User: A histidine on one of the target's helices sits against aromatic side chains of my nanobody. The target is a nuclear transport factor 2 family protein from Actinomycetes.

Target sequence: MSDTIDDIVHTYFAAWNDLDRGHRNATIEAIFTENATVIDPDWTAEGRNDIAAAIGHAREEKLGNLMLTVTKVISTHHDLALFSWHLVQPDASTAAPLATGYGVMSMEEGRINRAYNFFG

Starting nanobody: QWQLVESGGGLVQAGGSLRLSCTASGFTFNSLYMGWYRQTAGNEREWVAFIYTPGIILYADSVKGRFTISRDNAKNTVYLQMNSLKPEDTAVYYCATQDKENDGNISWGQGTPVTVSS

The predicted pose of the binder on its target:
């Protein structure tokens, strides 16, 4: 119970890394509220279908074999989480991340209602 | 590293039931999910059912209403109850898990074959 928002942060990134479109879409439907919003520097999406389409487009057309890893859940309070992430090439154990950033998400009834991403 | 051991596969007639088990052992268990995939010859593995911490459960459309996934955290074991089995469910069933801090790597079991005869 005390780690619920931490678990949701990791599940959100698991969806970004999920190469199986059907499974990814099912995960997104389960973890977001109906009217959730994701705001990325390059796009915005409202609602589960648009969020799934935007994340799916990024996964399938932009990211190739690159993976997002949560480096730290930095702070949580109320229904908010601040976390950091790296974009990495898998199996490159010593390589610097290709990108870094931060995110904030808010929860409503155990699901993501808002997610914001910042490149660092 | 994780070791995953599946059991419970076998031969069953259509309409029958099987219960698969998968036990994780090794290092301290910090799994994001445990779940099941299946694979028929010549095809890619397809997902079947997943259970996430804190209890989010997903089923593939082809098995909804027939299969039930559950988890016993004390035993680090996930179960797949498969009812109303069809010949189309014939496959090798694989247990899978992902560490929360793993950057996309999935740990797989060796697989347990299930054959559903007509």
């Amino acid at each position: 119970m005390s780690d619920t928002i931490d678990d949701i942060v990791h599940t959100y990134f698991a969806a970004w890394n999920d190469l199986d479109r059907g499974h990814r879409n099912a995960t997104i439907e389960a973890i977001f509220t109906e009217n959730a919003t994701v705001i990325d520097p390059d796009w915005t999406a409202e609602g589960r279908n648009d969020i799934a389409a935007a994340i799916g487009h990024a996964r399938e057309e932009k990211l190739g074999n690159l993976m997002l890893t949560v480096t730290k859940v930095i702070s949580t309070h109320h229904d908010l989480a601040l976390f950091s992430w790296h974009l990495v090439q898998p199996d490159a154990s010593t390589a610097a991340p290709l990108a870094t950033g931060y995110g904030v998400m808010s929860m409503e009834e155990g699901r993501i209602n808002r997610a914001y991403n910042f490149f660092g | 590293q994780w070791q995953l051991v599946e059991s419970g596969g076998g031969l069953v007639q259509a309409g029958g039931s099987l219960r698969l088990s998968c036990t994780a052992s090794g290092f301290t268990f910090n799994s994001l999910y445990m779940g099941w995939y299946r694979q028929t010859a010549g095809n890619e593995r397809e997902w079947v059912a997943f259970i996430y911490t804190p209890g989010i459960i997903l089923y593939a459309d082809s098995v909804k209403g027939r299969f039930t996934i559950s988890r016993d955290n004390a035993k680090n074991t996930v179960y797949l109850q498969m009812n109303s089995l069809k010949p189309e469910d014939t496959a090798v069933y694989y247990c899978a898990t992902q560490d929360k801090e793993n950057d996309g790597n999935i740990s797989w079991g060796q697989g347990t074959p299930v054959t559903v005869s007509s």

How do they meet?

Advisor: That histidine is target H23, with residues numbered sequentially along each chain rather than by an antibody scheme. The complexes are computer models, and every binding outcome is a prediction drawn from them, not a measurement.

In the binder's CDR2 loop, F50 rests on target H23, Y52 lies against T11 and hydrogen bonds to T27, T53 touches D7, and L58 covers A26 and T27. Framework W47 meets target G22, H23 and A26. CDR1 residue L32 and CDR3 residue K100 touch target H10, and K100 forms a salt bridge with target D7. Each step mutates the reference, meaning the best binder so far.

User: Does F to L at position 50 damage the interface?

Advisor: Yes, predicted binding suffers badly. Binder F50 lies against target H23, whereas the leucine variant has no reliable placement. Leucine stays hydrophobic but lacks the flat ring that probably suits a histidine neighbor.

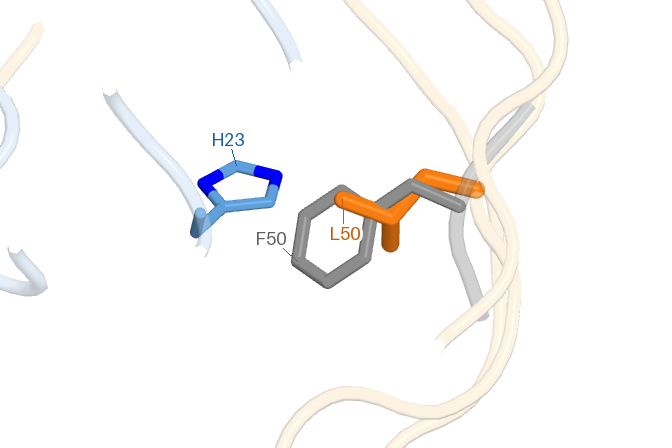
F to L at position 50 beside target H23, with the old side chain gray, the new one orange and target residues blue. Dashes in these pictures mark polar contacts in a single prediction; only those that persist from model to model count as bonds in the text.

User: True or false: with Y to L at position 52, the binder no longer binds as well as the reference.

Advisor: True, it is predicted to bind far less well. Leucine cannot make the hydrogen bond from Y52 to target T27, and may not reach across target T11. No convincing complex emerges.

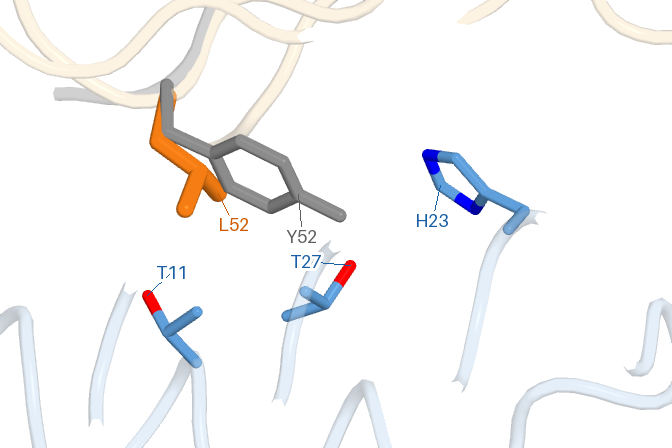
Y to L at position 52, laid onto the reference pose, with target T11, H23 and T27.

User: If we make F to I at position 50, do we lose affinity?

Advisor: Yes, predicted affinity falls sharply. The ring against target H23 is gone, and the binder's placement becomes uncertain. With leucine also failing, hydrophobicity alone seems insufficient here.

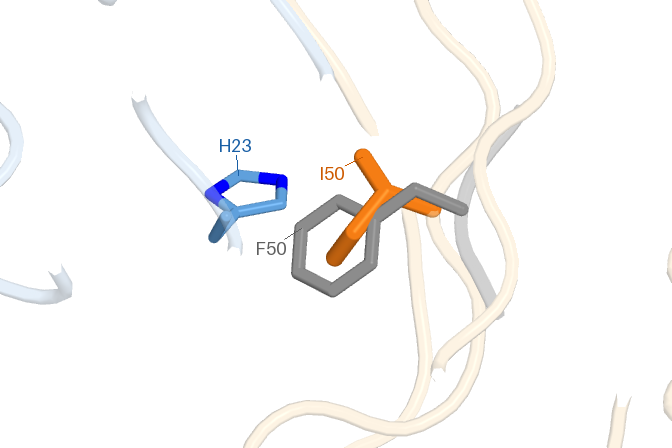
F to I at position 50 beside target H23.

User: What's the binding verdict on L to Y at position 58?

Advisor: Unfavorable: much weaker predicted binding. L58 fits against target A26 and T27, but the tyrosine variant finds no dependable fit. A long, rigid ring may crowd that helix.

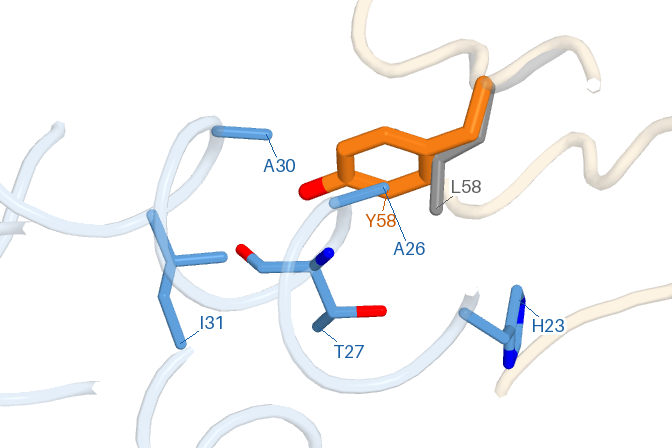
L to Y at position 58, laid onto the reference pose, with target H23, A26, T27, A30 and I31.

User: Would L to Y at position 32 be preferred over the reference for engaging the target?

Advisor: No, the reference is expected to bind far better. L32 touches target H10, and with tyrosine the docking is unresolved. The larger side chain may not fit, though one substitution cannot separate size from polarity.

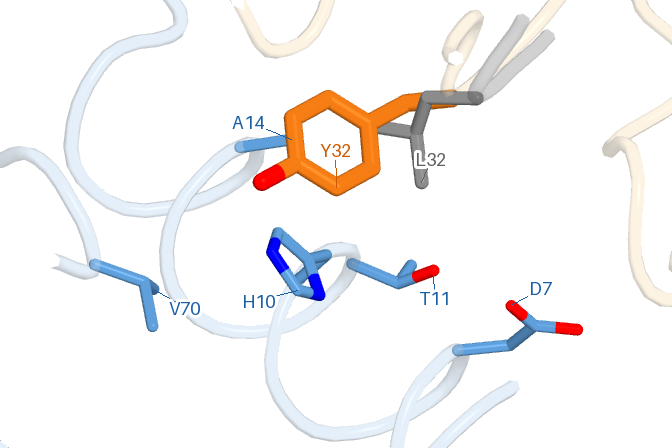
L to Y at position 32, laid onto the reference pose, with target D7, H10, T11 and A14.

User: Is Y to K at position 52 tolerated without loss of affinity?

Advisor: No, much of the computed affinity is lost. No trustworthy arrangement replaces the Y52 contacts with target T11 and T27. A flexible, charged chain is probably a poor substitute for a ring against these uncharged threonines.

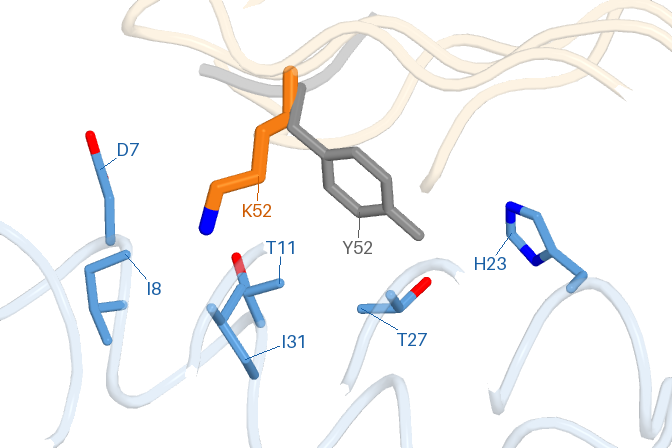
Y to K at position 52, laid onto the reference pose, with target D7, T11, H23 and T27.

User: Can you tell me whether T to P at position 53 harms the interface?

Advisor: Yes, modelled binding suffers greatly. T53 rests against target D7, while the proline variant cannot be placed with confidence. Proline removes a hydroxyl and a backbone hydrogen bond donor, and may distort the loop beside binder Y52.

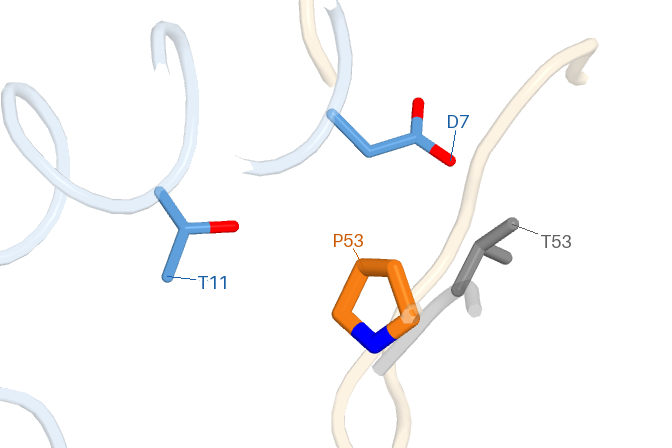
T to P at position 53 with target D7 and T11.

User: True or false: Y to S at position 52 weakens binding.

Advisor: True, predicted binding is far weaker, with no settled complex. Serine keeps a hydroxyl, but is probably too short to cover target T11 and reach T27 as tyrosine does.

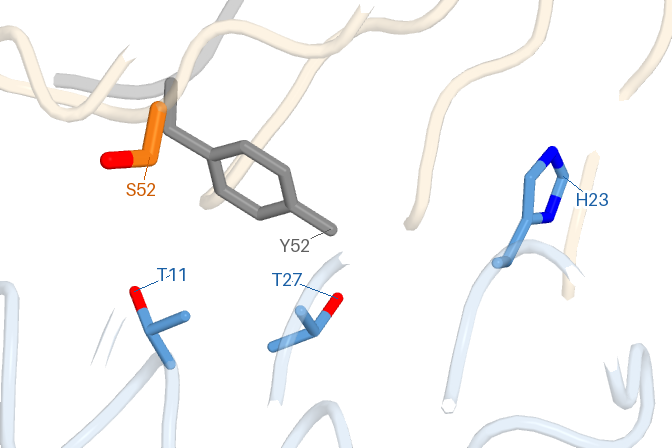
Y to S at position 52 with target T11, H23 and T27.

User: Do we lose affinity with Y to N at position 52?

Advisor: Yes, expected affinity drops steeply, and the new contacts are uncertain. Asparagine can hydrogen bond, so the site at target T11 and T27 seems to need tyrosine's reach and surface as well.

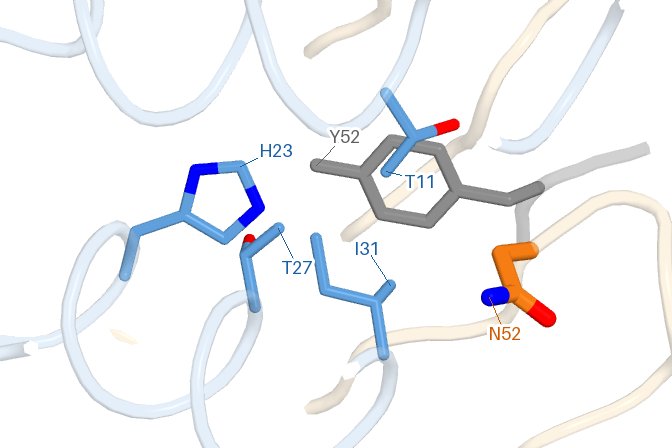
Y to N at position 52 with target T11, H23, T27 and I31.

User: What's the verdict on L to F at position 58?

Advisor: Unfavorable: computed binding is much weaker. Leucine's fit on target A26 and T27 gives way to an ill-defined complex. Phenylalanine lacks tyrosine's hydroxyl, which suggests the ring itself is the problem.

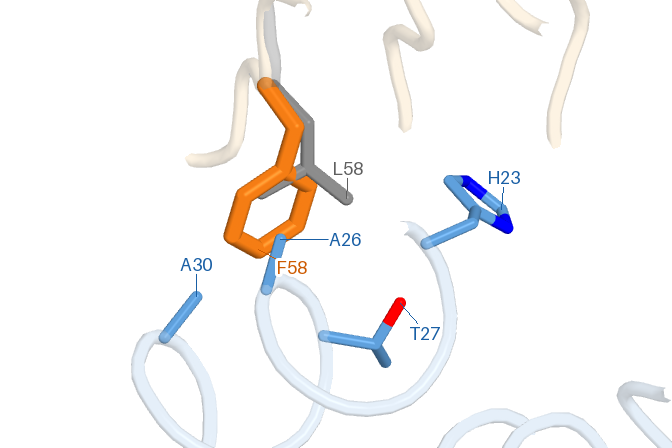
L to F at position 58, laid onto the reference pose, with target H23, A26, T27 and A30.

User: Would L to W at position 58 be preferred over the reference?

Advisor: No, the reference binds far better in the predictions. Tryptophan yields no credible docking, consistent with too little room for aromatics where leucine meets target A26 and T27.

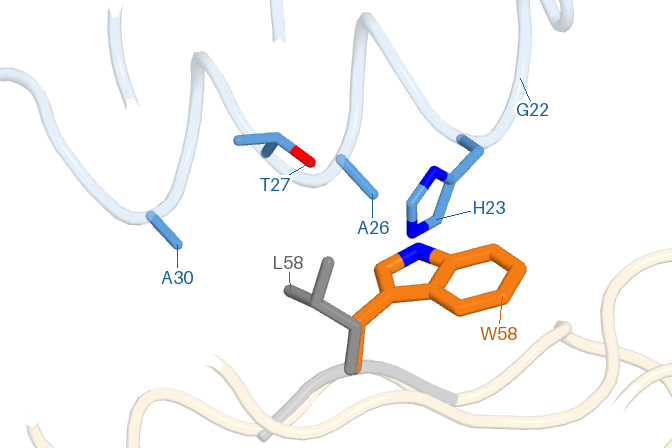
L to W at position 58, laid onto the reference pose, with target G22, H23, A26, T27 and A30.

User: Is D to T at position 103 tolerated without loss of affinity?

Advisor: Yes, and predicted affinity even improves. In CDR3, D103 only grazes target T69, and T103 has no persistent target contact. Elsewhere, binder L58 gains contact with target H23. Removing the charge may help the binder settle, but the local contacts do not explain the gain. This variant becomes the reference.

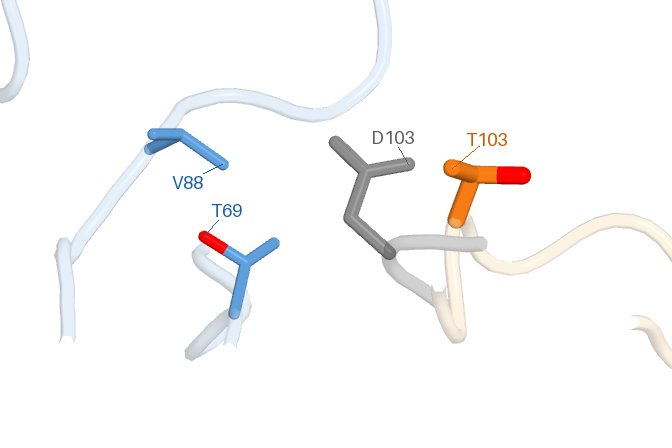
D to T at position 103 with target T69 and V88.

User: Does L to N at position 58 damage the interface?

Advisor: Yes, binding is predicted to suffer severely. L58 now lies across target H23, A26 and T27, whereas the asparagine variant has no clear binding mode. The two side chains are similar in size, so the polar amide is the likely liability.

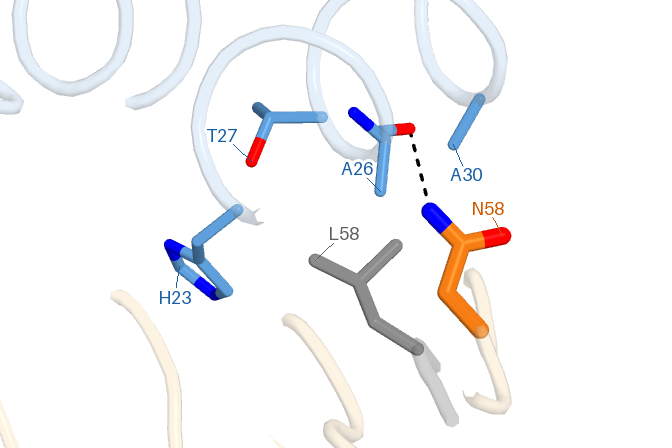
L to N at position 58 with target H23, A26, T27 and A30.

User: True or false: with L to V at position 58, the binder falls behind the reference.

Advisor: False; it is now predicted to bind better. Where leucine touches target H23, A26 and T27, valine keeps only A26. However, binder Y52 gains a hydrogen bond to target H23, and binder I56 meets target A30. A smaller hydrophobic side chain may let its neighbors approach more favorably. V58 joins T103 in the reference.

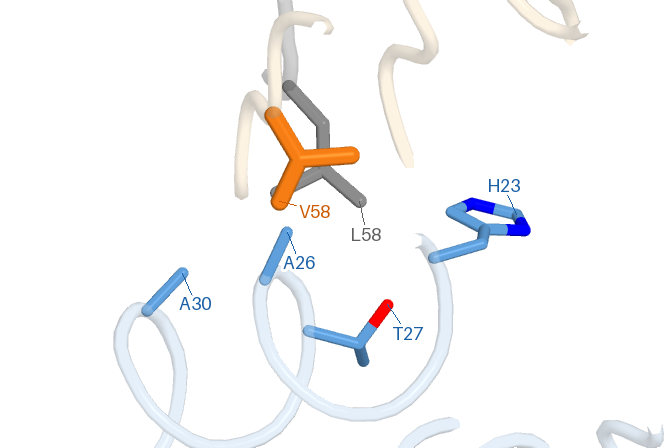
L to V at position 58 with target H23, A26, T27 and A30.

User: If we make N to S at position 30, do we lose affinity?

Advisor: No, predicted affinity stays about the same. Neither side chain at this CDR1 position holds a contact with the target, which probably explains the indifference. The reference keeps N30.

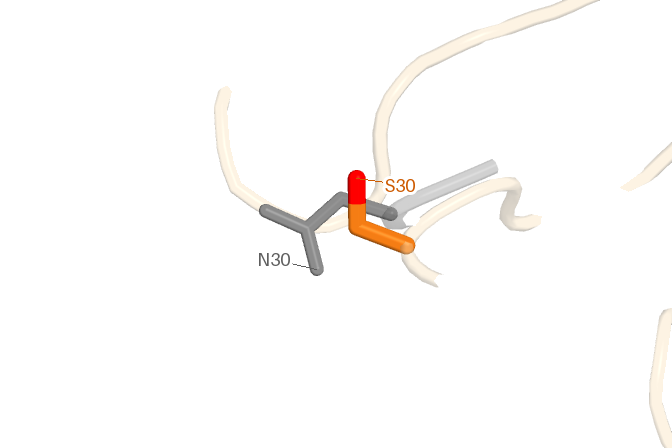
N to S at position 30, with no target residue close enough to draw.

User: What's the binding verdict on Y to S at position 52 in the current reference?

Advisor: Unfavorable: far weaker predicted binding again. Binder Y52 now rests against target T11 and T27 and hydrogen bonds to both H23 and T27. Serine probably cannot span those residues, and the variant has no reliable placement even with V58 and T103 present.

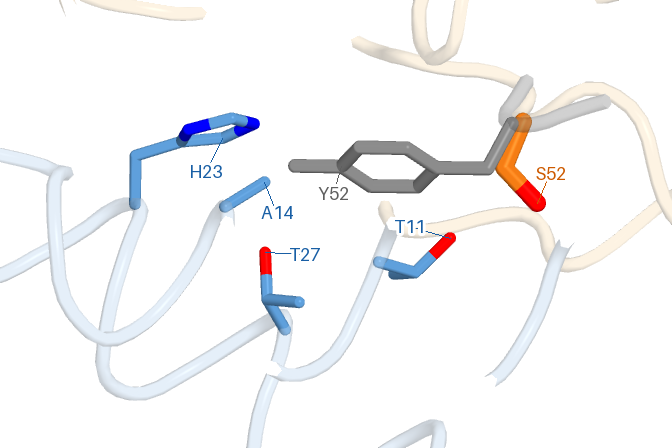
Y to S at position 52 with target T11, A14, H23 and T27.

User: Would Y to N at position 33 be preferred over the reference?

Advisor: Yes, it is predicted to bind better. Neither residue at this CDR1 position steadily touches the target, so the effect appears indirect. Binder Y37 gains a hydrogen bond to target H23, while binder E101 and T103 settle against target H10 and A14, respectively. Binder L32, T53 and I56 lose their respective contacts with target H10, D7 and A30. Removing the ring may let the binder reseat toward its framework and CDR3. N33 is carried forward.

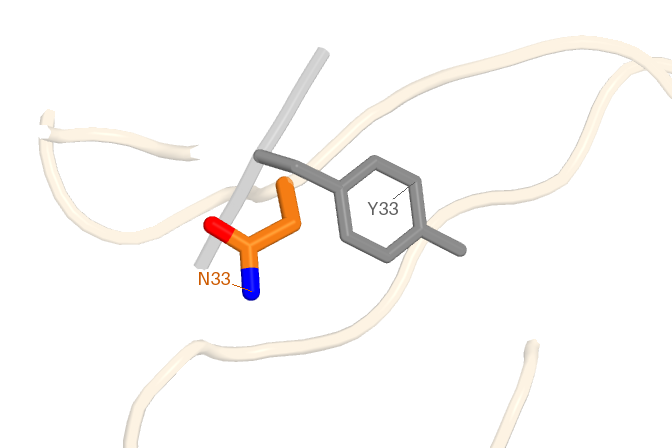
Y to N at position 33, with no target residue close enough to draw.

User: Is P to E at position 54 tolerated without loss of affinity?

Advisor: Yes, computed affinity is about unchanged. In CDR2, P54 rests against target D7 and I8. Glutamate keeps both contacts and adds a hydrogen bond to target T11, but brings its negative charge close to that of D7. The two effects may cancel. The reference keeps P54.

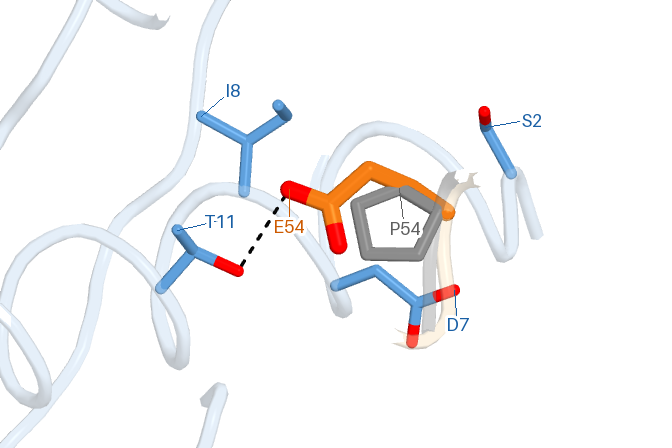
P to E at position 54 with target S2, D7, I8 and T11.

User: Does V to S at position 58 damage the interface?

Advisor: Yes, predicted binding suffers badly. V58 sits against target A26, whereas serine only brushes H23, A26 and T27. Binder Y52 gains contact with target A14, but that does not compensate. Serine is probably too small and polar to cover the alanine's methyl group.

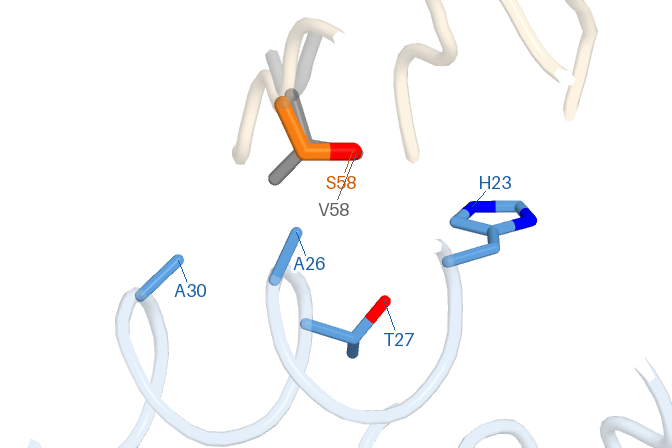
V to S at position 58 with target H23, A26, T27 and A30.

User: Which design is best overall?

Advisor: The one combining Y to N at position 33, L to V at position 58 and D to T at position 103. It is predicted to bind far better than the start, with a confidently modelled interface.

Final nanobody: QWQLVESGGGLVQAGGSLRLSCTASGFTFNSLNMGWYRQTAGNEREWVAFIYTPGIIVYADSVKGRFTISRDNAKNTVYLQMNSLKPEDTAVYYCATQDKENTGNISWGQGTPVTVSS

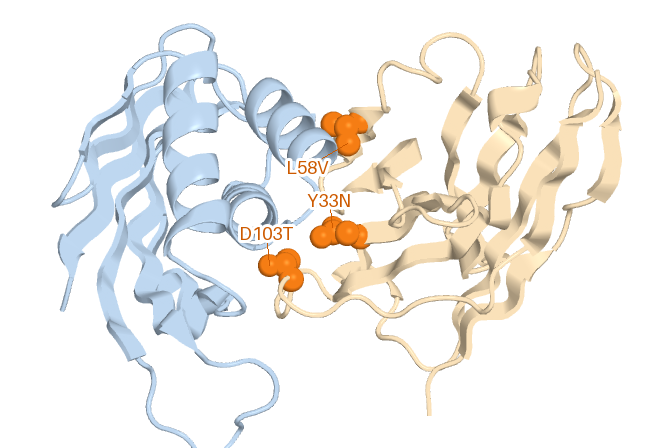
The whole final complex, with the target pale blue, the binder pale orange and the side chains that differ from the start as orange spheres.

User: What does this target want from a binder?

Advisor: The predictions favor aromatics around target H23: binder W47 and F50 lie against it, while Y37 and Y52 hydrogen bond to it. Position 52 favors tyrosine, which also spans target T11 and T27. Position 58 favors a compact hydrophobic side chain against target A26, with valine the best tried. On the neighboring helix, binder P54 meets target D7 and I8, binder K100 forms a salt bridge with target D7, binder E101 touches target H10, and binder T103 rests on target A14 and hydrogen bonds to N17. Asparagine at position 33 seems to help indirectly.

The predictions argue against replacing the ring at position 50 or 52, or putting aromatic or polar residues at position 58. In the starting design, they also disfavor tyrosine at position 32 and proline at position 53.